# Shaping an antibody Fv against a STAS domain protein

The target, a STAS domain-containing protein from Alphaproteobacteria: MTVRLDGQLVRLEGACPVEDAEVLLRLLLASPEAAVDWRACESLHGAVAQVLLASGAPLQGPPASPFLRQWVEPALRAAMRRGGPFPKGEGMP

The starting antibody Fv: VH: QITLKESGPTLVKPTQTLTLTCTVSGFTLKFADIHWIRQPPGKALEWLGVIWYEDDKDYNAAFMSRLTITKDNSKNQVVLTMNNMDPVDTATYYCARMKHGRSGMAYWGQGTLVTVSS VL: DIQMTQSPSSLSASVGDRVTITCKASQDIDDHLAWYQQKPGKAPKLLIYDADDRATGVPDRFSGSGYGTDFTFTISSLQPEDIATYFCQQLDDVPFTFGQGTKLEIK

The predicted pose of the binder on its target:
Amino acid sequence: MTVRLDGQLVRLEGACPVEDAEVLLRLLLASPEAAVDWRACESLHGAVAQVLLASGAPLQGPPASPFLRQWVEPALRAAMRRGGPFPKGEGMP
Amino acid sequence: QITLKESGPTLVKPTQTLTLTCTVSGFTLKFADIHWIRQPPGKALEWLGVIWYEDDKDYNAAFMSRLTITKDNSKNQVVLTMNNMDPVDTATYYCARMKHGRSGMAYWGQGTLVTVSS
Amino acid sequence: DIQMTQSPSSLSASVGDRVTITCKASQDIDDHLAWYQQKPGKAPKLLIYDADDRATGVPDRFSGSGYGTDFTFTISSLQPEDIATYFCQQLDDVPFTFGQGTKLEIK
């Protein structure tokens, strides 16, 4: 499973394609106190990033890939602090 | 059960440094955003600052030169330090946990009144 | 800093009345607004978040509405236990400023 609930932690592992966005959303709606652990995440679709932003769930990182660490994580964390979440128009590639 | 409790001195002399400790339980401090807010007697709430779950901080610019917020996740403690106290800083001081998604302060401590006088 | 202008500053109403309190933000804050109730000697209690969502356990006579700069808080049928001061707070950008409060009294 590339997205799974493990106690109070939702884990993102490997490649997280567009199909994972609905799974992630359902898990976070069912577990509103959950944090998201993306330390094993190697890539994620912009739709998955949008769910992370909309949920406001805390992120346990750094993520696995250098691209996510350098470009995606700083953007997500900044958006979550400044009038976040971003429900649309703020997705990542 | 989620709780926050402020502790520290209730009387401080002008120019002294105030140190308040917020002790939390019932949740993982590592993933929580903890805010400090004060209320002078009979007046509006004033937001002082936040320590975000990833350890970054934001301070209200009016207080930034004399405020420090730190935390120790292993002790479930968040500490406010405020230098150079003045009688106008007399207030009830609260720590509060923000609801995920920047949705307001869902949990508050009971508050502690700090009086600044000679 | 985003200023929150709350009105009225005080309000007197009878049990069963509909009560309306407003907050205006000095800039667009989308729906990032919370409403709190504070009784004397107590910490504030979150009633409404994201402008119109009730917090857990909050009676449905309390409601909020608004988007952008103009926000309204309503008590549909005032109860004796609703005597308190009510505050709005914006959560769009730091510092997360509060309105000055509305003191609600029962006639």

Binder residues carry HC (heavy chain) or LC (light chain), and unprefixed residues belong to the target. Numbering is sequential along each chain. All structures and binding effects here are a prediction model's plausible guesses, not measurements.

The starting site combines a largely nonpolar patch (Leu9, Ala35, Pro58, Leu59), an acidic loop residue (Glu33) and a basic helix (Arg77, Met80, Arg81, Arg82). HC Phe31 and HC Tyr53 cover the patch, HC Arg97 pairs with Glu33, and HC Glu54 and HC Asp56 form salt bridges to the helix. Each round modifies the working design, the best one so far.

## Round 1

Q: What do HC K30Y, HC Y53L and LC L91Q do together?

A: They are predicted to impair binding severely, so the starting design stays. HC Tyr53, in CDR-H2, ordinarily rests on Pro58 and Leu59 and hydrogen-bonds to Arg77 and the Leu59 backbone. A leucine side chain cannot form those bonds, but the variant has no reliable pose to confirm the cause.

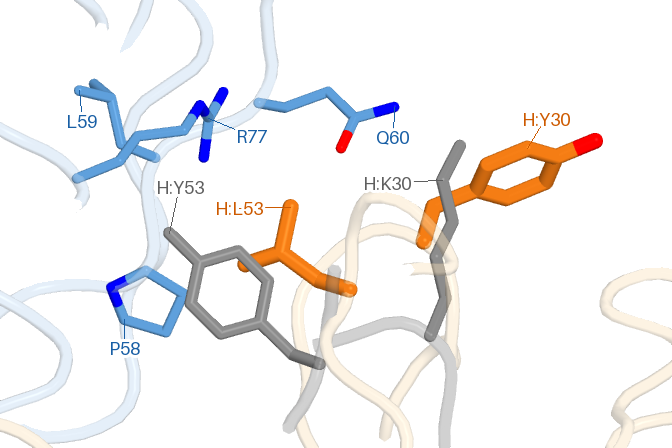
HC Y53L and HC K30Y near Pro58, Leu59, Gln60 and Arg77, with old side chains gray, new ones orange and target residues blue. In every panel, a dashed line is a polar contact in that particular model; the discussion ignores those that don't recur across predictions.

## Round 2

Q: How about HC E54Y, HC R102V and LC D31N?

A: This variant is predicted to bind better and becomes the working design. HC Tyr54 trades salt bridges for packing against Arg77 and a hydrogen bond to Arg81. HC Val102 gives up the arginine's hold on the helix, while LC Asn31 reaches Lys88.

The pose also shifts, pairing HC Asp58 with Arg81 and linking the backbones of HC Gly101 and Ser55. No single substitution can take the credit.

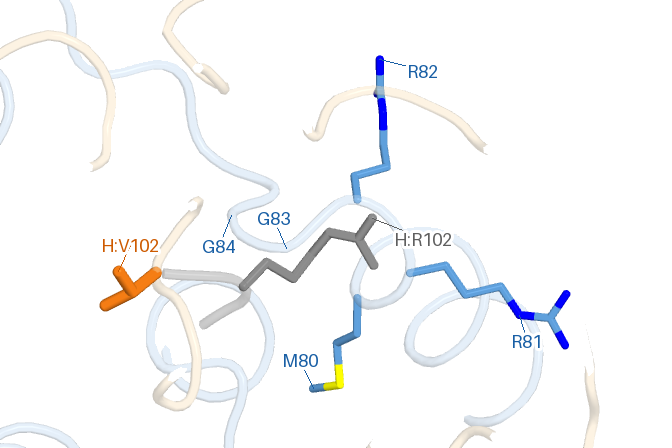
HC R102V beside Met80, Arg81 and Arg82.

## Round 3

Q: What follows from HC M98R, in CDR-H3?

A: It is predicted to improve binding and is carried forward. The methionine has no lasting target contact, whereas arginine hydrogen-bonds to the Met80 backbone. HC Trp52 and HC Tyr53 also settle against Met80, suggesting that this long hydrogen-bond donor helps seat the helix.

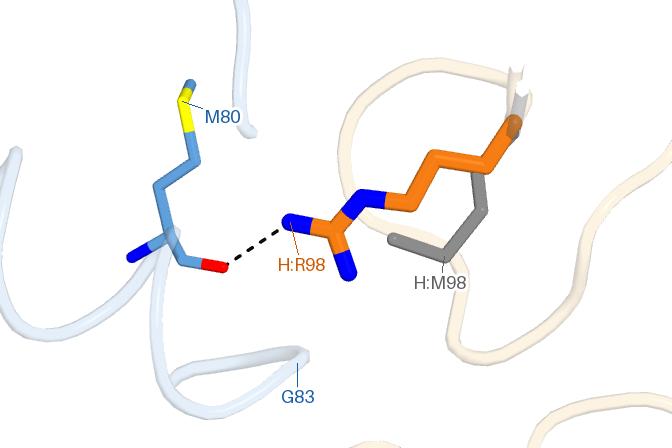
HC M98R with Met80 and Gly83.

## Round 4

Q: How do HC D33R, HC Y54R and LC F96M fare?

A: The model finds binding far less likely, and they are dropped. In the working design, HC Tyr54 lies against Arg77, while the other two positions graze Met80 and Arg81. Arginines beside this basic helix may be repelled, though no dependable pose emerges to show it.

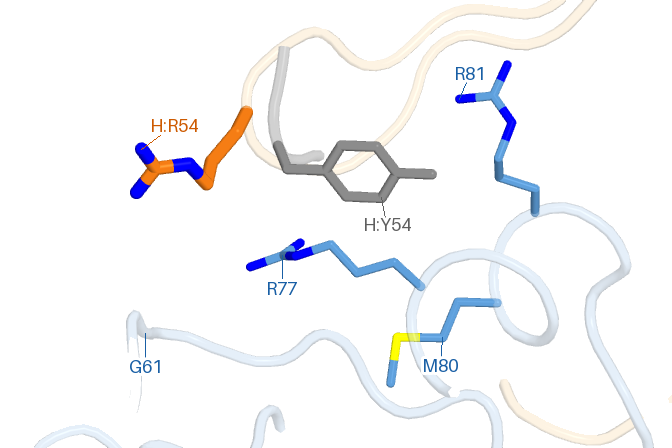
HC Y54R near Arg77, Met80 and Arg81.

## Round 5

Q: What happens with HC Y53F, HC Y107K and LC H32Y?

A: A much weaker binder is expected, so none is kept. HC Phe53 still touches Pro58 and Leu59 but loses the backbone hydrogen bond and the Met80 contact. LC Tyr32 keeps the histidine's bond to the Gly84 backbone but not to that of Arg82. HC Lys107, like its predecessor, has no steady partner.

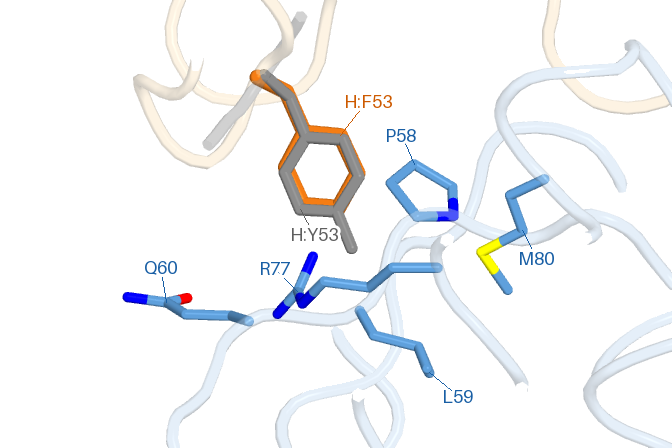
HC Y53F with Pro58, Leu59, Gln60 and Met80.

## Round 6

Q: And HC Y53F alone?

A: It is predicted to be very harmful and is discarded. Removing just the hydroxyl eliminates the bond to the Leu59 backbone and leaves the ring touching only Pro58. HC Trp52 also loses Met80. The hydroxyl probably anchors the ring and its surroundings.

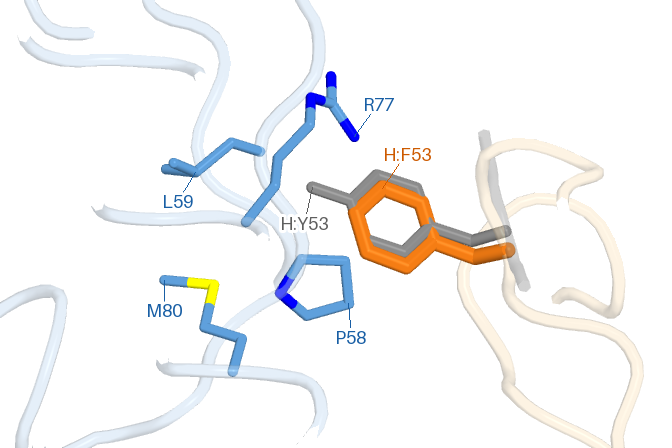
HC Y53F beside Pro58, Leu59, Arg77 and Met80.

## Round 7

Q: What comes of HC D33M, HC Y54A and HC H100I?

A: Predicted binding is far worse, and the working design stands. The substitutions remove the HC Tyr54 ring from Arg77 and the HC His100 ring from Glu33 and Pro58. Lost packing is a plausible cause, but the model cannot place this variant with confidence.

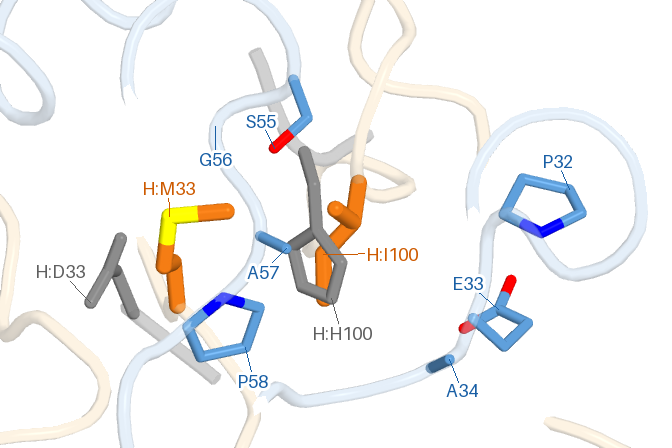
HC H100I and HC D33M with Pro32, Glu33 and Pro58.

## Round 8

Q: What does HC G101N do in CDR-H3?

A: It is predicted to impair binding, so glycine stays. Glycine only brushes the target, while asparagine bonds to the Ala54 backbone and presses against Ser55 and Gly56. However, LC Asp30 loses Pro87, so making room for a side chain may disturb the wider fit.

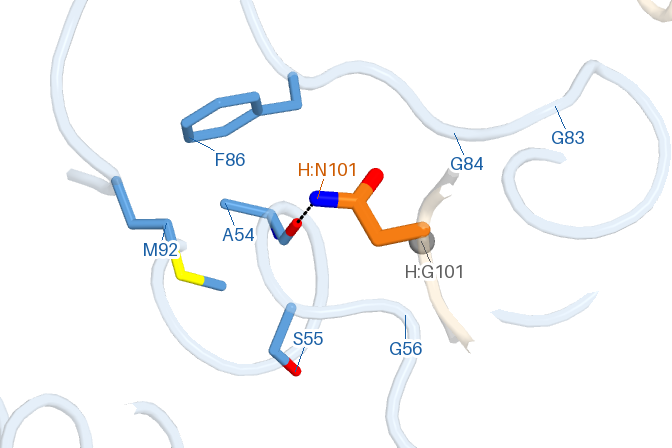
HC G101N near Ala54, Ser55 and Gly56.

## Round 9

Q: What about HC G101Y with LC L91E and LC F96I?

A: The set is expected to bind far more weakly and is dropped. HC Tyr101 contacts Ser55, but the bonds from HC Arg98 to Met80 and HC Ser103 to Gly83 disappear, perhaps because the ring displaces CDR-H3. LC Glu91 preserves a backbone bond to Gly83, and LC Ile96 loses a faint Arg81 contact.

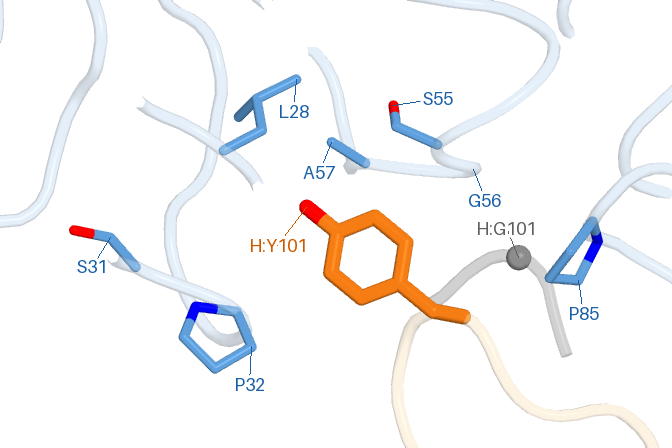
HC G101Y with Pro32, Ser55 and Gly56.

## Round 10

Q: What is the effect of LC N31D, restoring the starting residue?

A: It is predicted to be harmless but no help, so asparagine remains. Asparagine rests on Pro87, while aspartate just skims Pro87 and Lys88. This suggests that the gain in round 2 owes more to the HC substitutions.

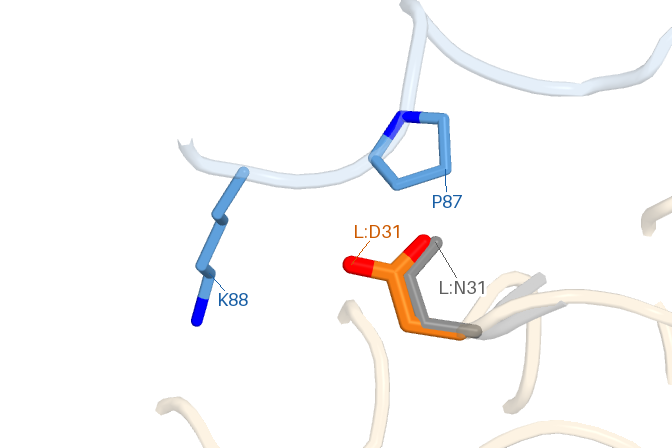
LC N31D beside Pro87 and Lys88.

## Round 11

Q: What if HC D58A and HC H100R accompany LC N31D?

A: Predicted binding is about the same, leaving the working design in place. HC Ala58 forfeits the Arg81 salt bridge, and CDR-H2 loses its Met80 packing. HC Arg100 retains the Glu33 and Pro58 contacts and adds bonds to the Glu33 and Ala34 backbones. Gains and losses may cancel.

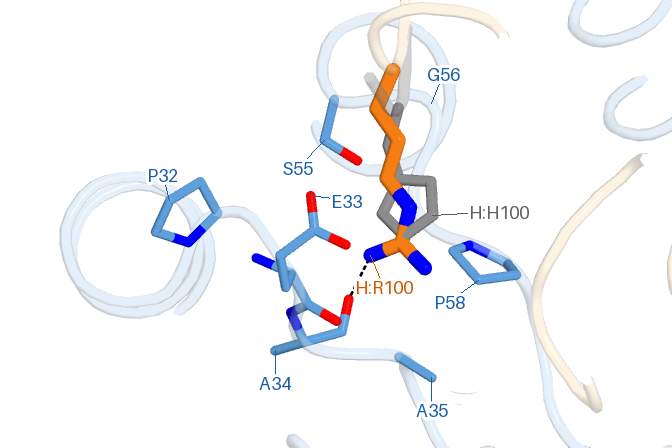
HC H100R with Glu33, Ala34 and Pro58.

## Round 12

Q: How does HC G101E fare?

A: By the model, it is far less likely to bind, and it is set aside. Glutamate makes only glancing contacts, including Ala54, Ser55 and Phe86, and finds no salt bridge. An unpaired charge probably compounds the cost of a side chain here.

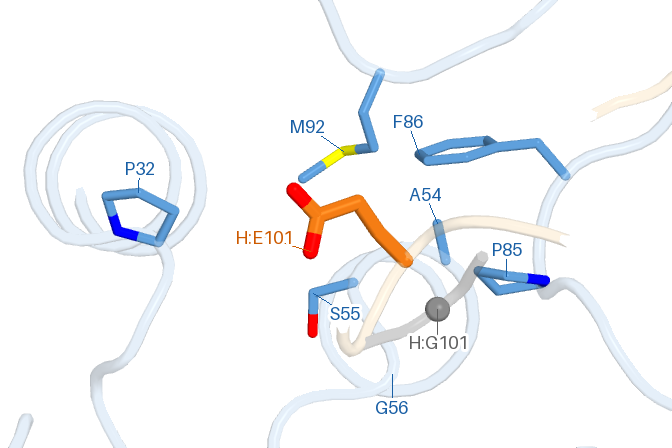
HC G101E near Ala54, Ser55, Pro85 and Phe86.

## Round 13

Q: Where do HC F31Y, HC Y54D and LC D92Q lead?

A: The variant is predicted to bind worse and is not adopted. HC Tyr31 adds a hydrogen bond to Gln60, and HC Asp54 pairs with Arg77 and Arg81, while LC Gln92 stays peripheral. But HC Asp58 loses Arg81 and HC Tyr53 loses its packing against Leu59. The neighboring acids may be competing for one arginine.

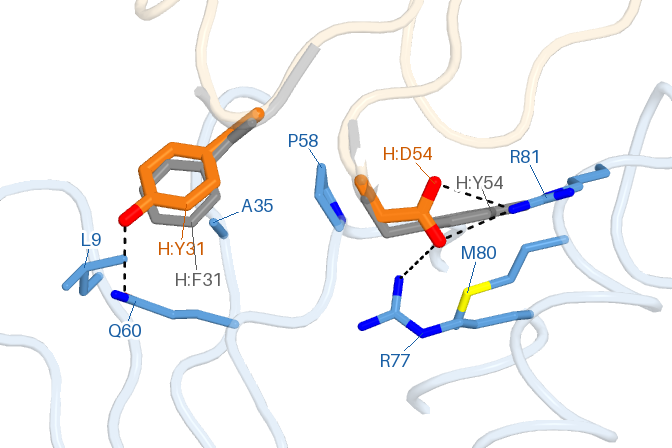
HC F31Y and HC Y54D with Gln60, Arg77 and Arg81.

## Round 14

Q: And HC F31Y with HC W52Y and HC D58R?

A: Together they are predicted to be very harmful, and none is retained. The Gln60 bond appears again, but the smaller HC Tyr52 ring keeps Arg81 without reaching Met80. HC Arg58 replaces a salt bridge with positive charge beside Arg81, a likely source of repulsion.

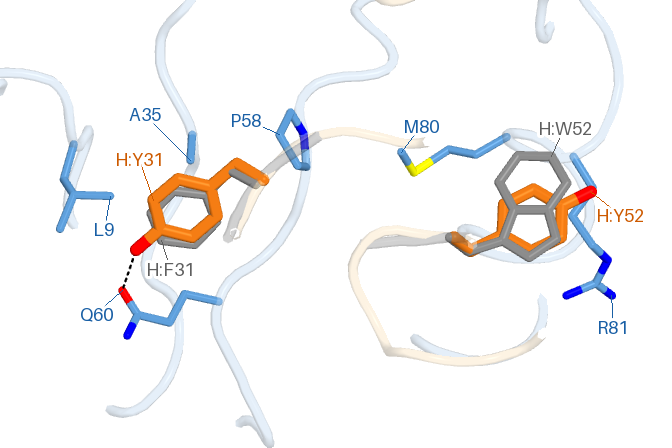
HC F31Y and HC W52Y with Gln60, Met80 and Arg81.

## Round 15

Q: What results from HC F31N, HC Y53L and LC D30Y?

A: A far weaker binder is expected, and the working design holds. Both aromatic rings covering the Pro58 patch are removed, and a bulky residue replaces the aspartate next to Pro87. Uncovering the patch could explain the result, although there is no trustworthy pose to inspect.

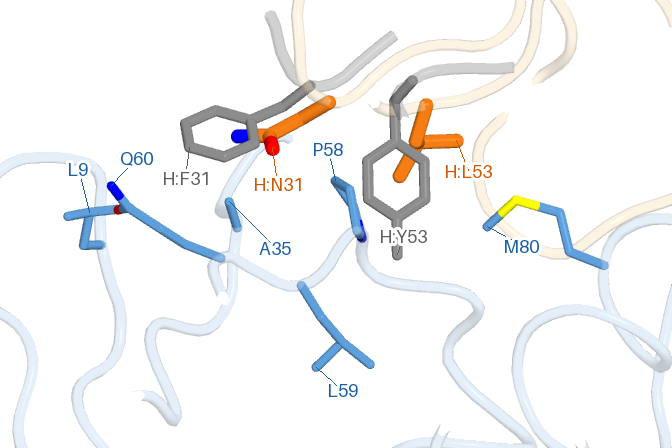
HC F31N and HC Y53L, laid onto the working design's pose, near Leu9, Ala35, Pro58 and Leu59.

## Round 16

Q: How do HC F31T, HC Y54W and LC H32T compare?

A: They are predicted to impair binding and are left out. HC Trp54 spreads across Arg77, Met80 and Arg81, but HC Thr31 loses Leu9 and Gln60, and LC Thr32 loses the bonds to the Arg82 and Gly84 backbones. Threonine seems too short for either job.

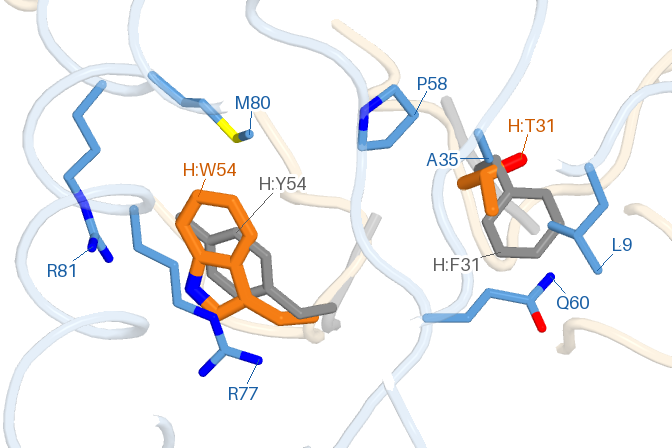
HC F31T and HC Y54W with Leu9, Pro58, Arg77 and Met80.

## Round 17

Q: What does HC H100Q do?

A: It is predicted to bind worse, so histidine stays. Glutamine bonds to the Pro32 and Ala34 backbones and touches Glu33 and Ala57, but leaves Pro58. Histidine and arginine both reach that proline, hinting that this packing matters more than extra hydrogen bonds.

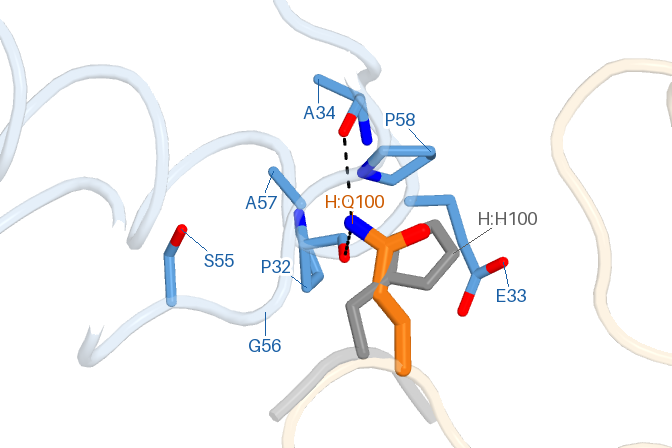
HC H100Q with Pro32, Glu33, Ala34 and Pro58.

## The resulting design

The best design comes from round 3 and carries HC E54Y, HC M98R, HC R102V and LC D31N. It is predicted to bind far better than the start, with moderate confidence in the modelled interface.

Its sequence: VH: QITLKESGPTLVKPTQTLTLTCTVSGFTLKFADIHWIRQPPGKALEWLGVIWYYDDKDYNAAFMSRLTITKDNSKNQVVLTMNNMDPVDTATYYCARRKHGVSGMAYWGQGTLVTVSS VL: DIQMTQSPSSLSASVGDRVTITCKASQDIDNHLAWYQQKPGKAPKLLIYDADDRATGVPDRFSGSGYGTDFTFTISSLQPEDIATYFCQQLDDVPFTFGQGTKLEIK

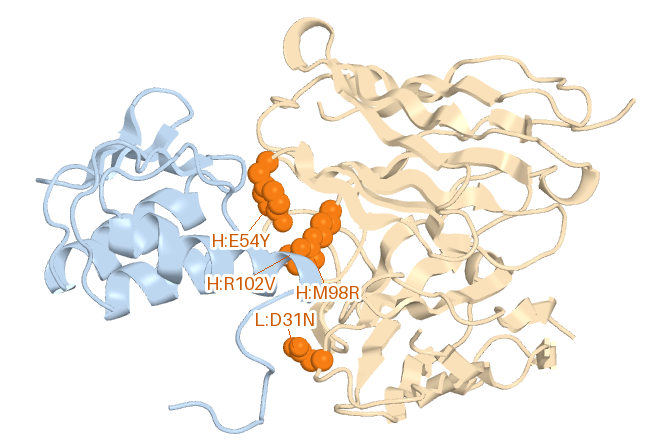
The final complex, with the target pale blue, the binder pale orange and side chains that differ from the start as orange spheres.

## What this target wants

The predictions favor aromatic rings over the nonpolar patch and helix: HC Phe31 on Leu9, Ala35 and Pro58, HC Trp52 on Met80 and Arg81, and HC Tyr54 on Arg77. The clearest case is HC Tyr53, whose hydroxyl reaches the Leu59 backbone. Single substitutions also support HC Arg98 as a donor to the Met80 backbone, HC His100 against Glu33 and Pro58, and a compact HC Gly101.

Around this core, the favored design matches charges: HC Asp56 and HC Asp58 with Arg81, HC Arg97 with Glu33, and LC Asp52 and LC Asp53 with Lys88. LC His32, LC Leu91 and HC Ser103 hold the backbone from Arg82 to Gly84. None of these positions is tested alone.

The predictions argue against removing the HC Tyr53 hydroxyl or enlarging HC Gly101. Less directly, they disfavor shrinking the aromatic residues or adding positive charge to CDR-H2 beside Arg77 and Arg81. A new hydrogen bond is no assurance of better predicted binding when it costs existing packing.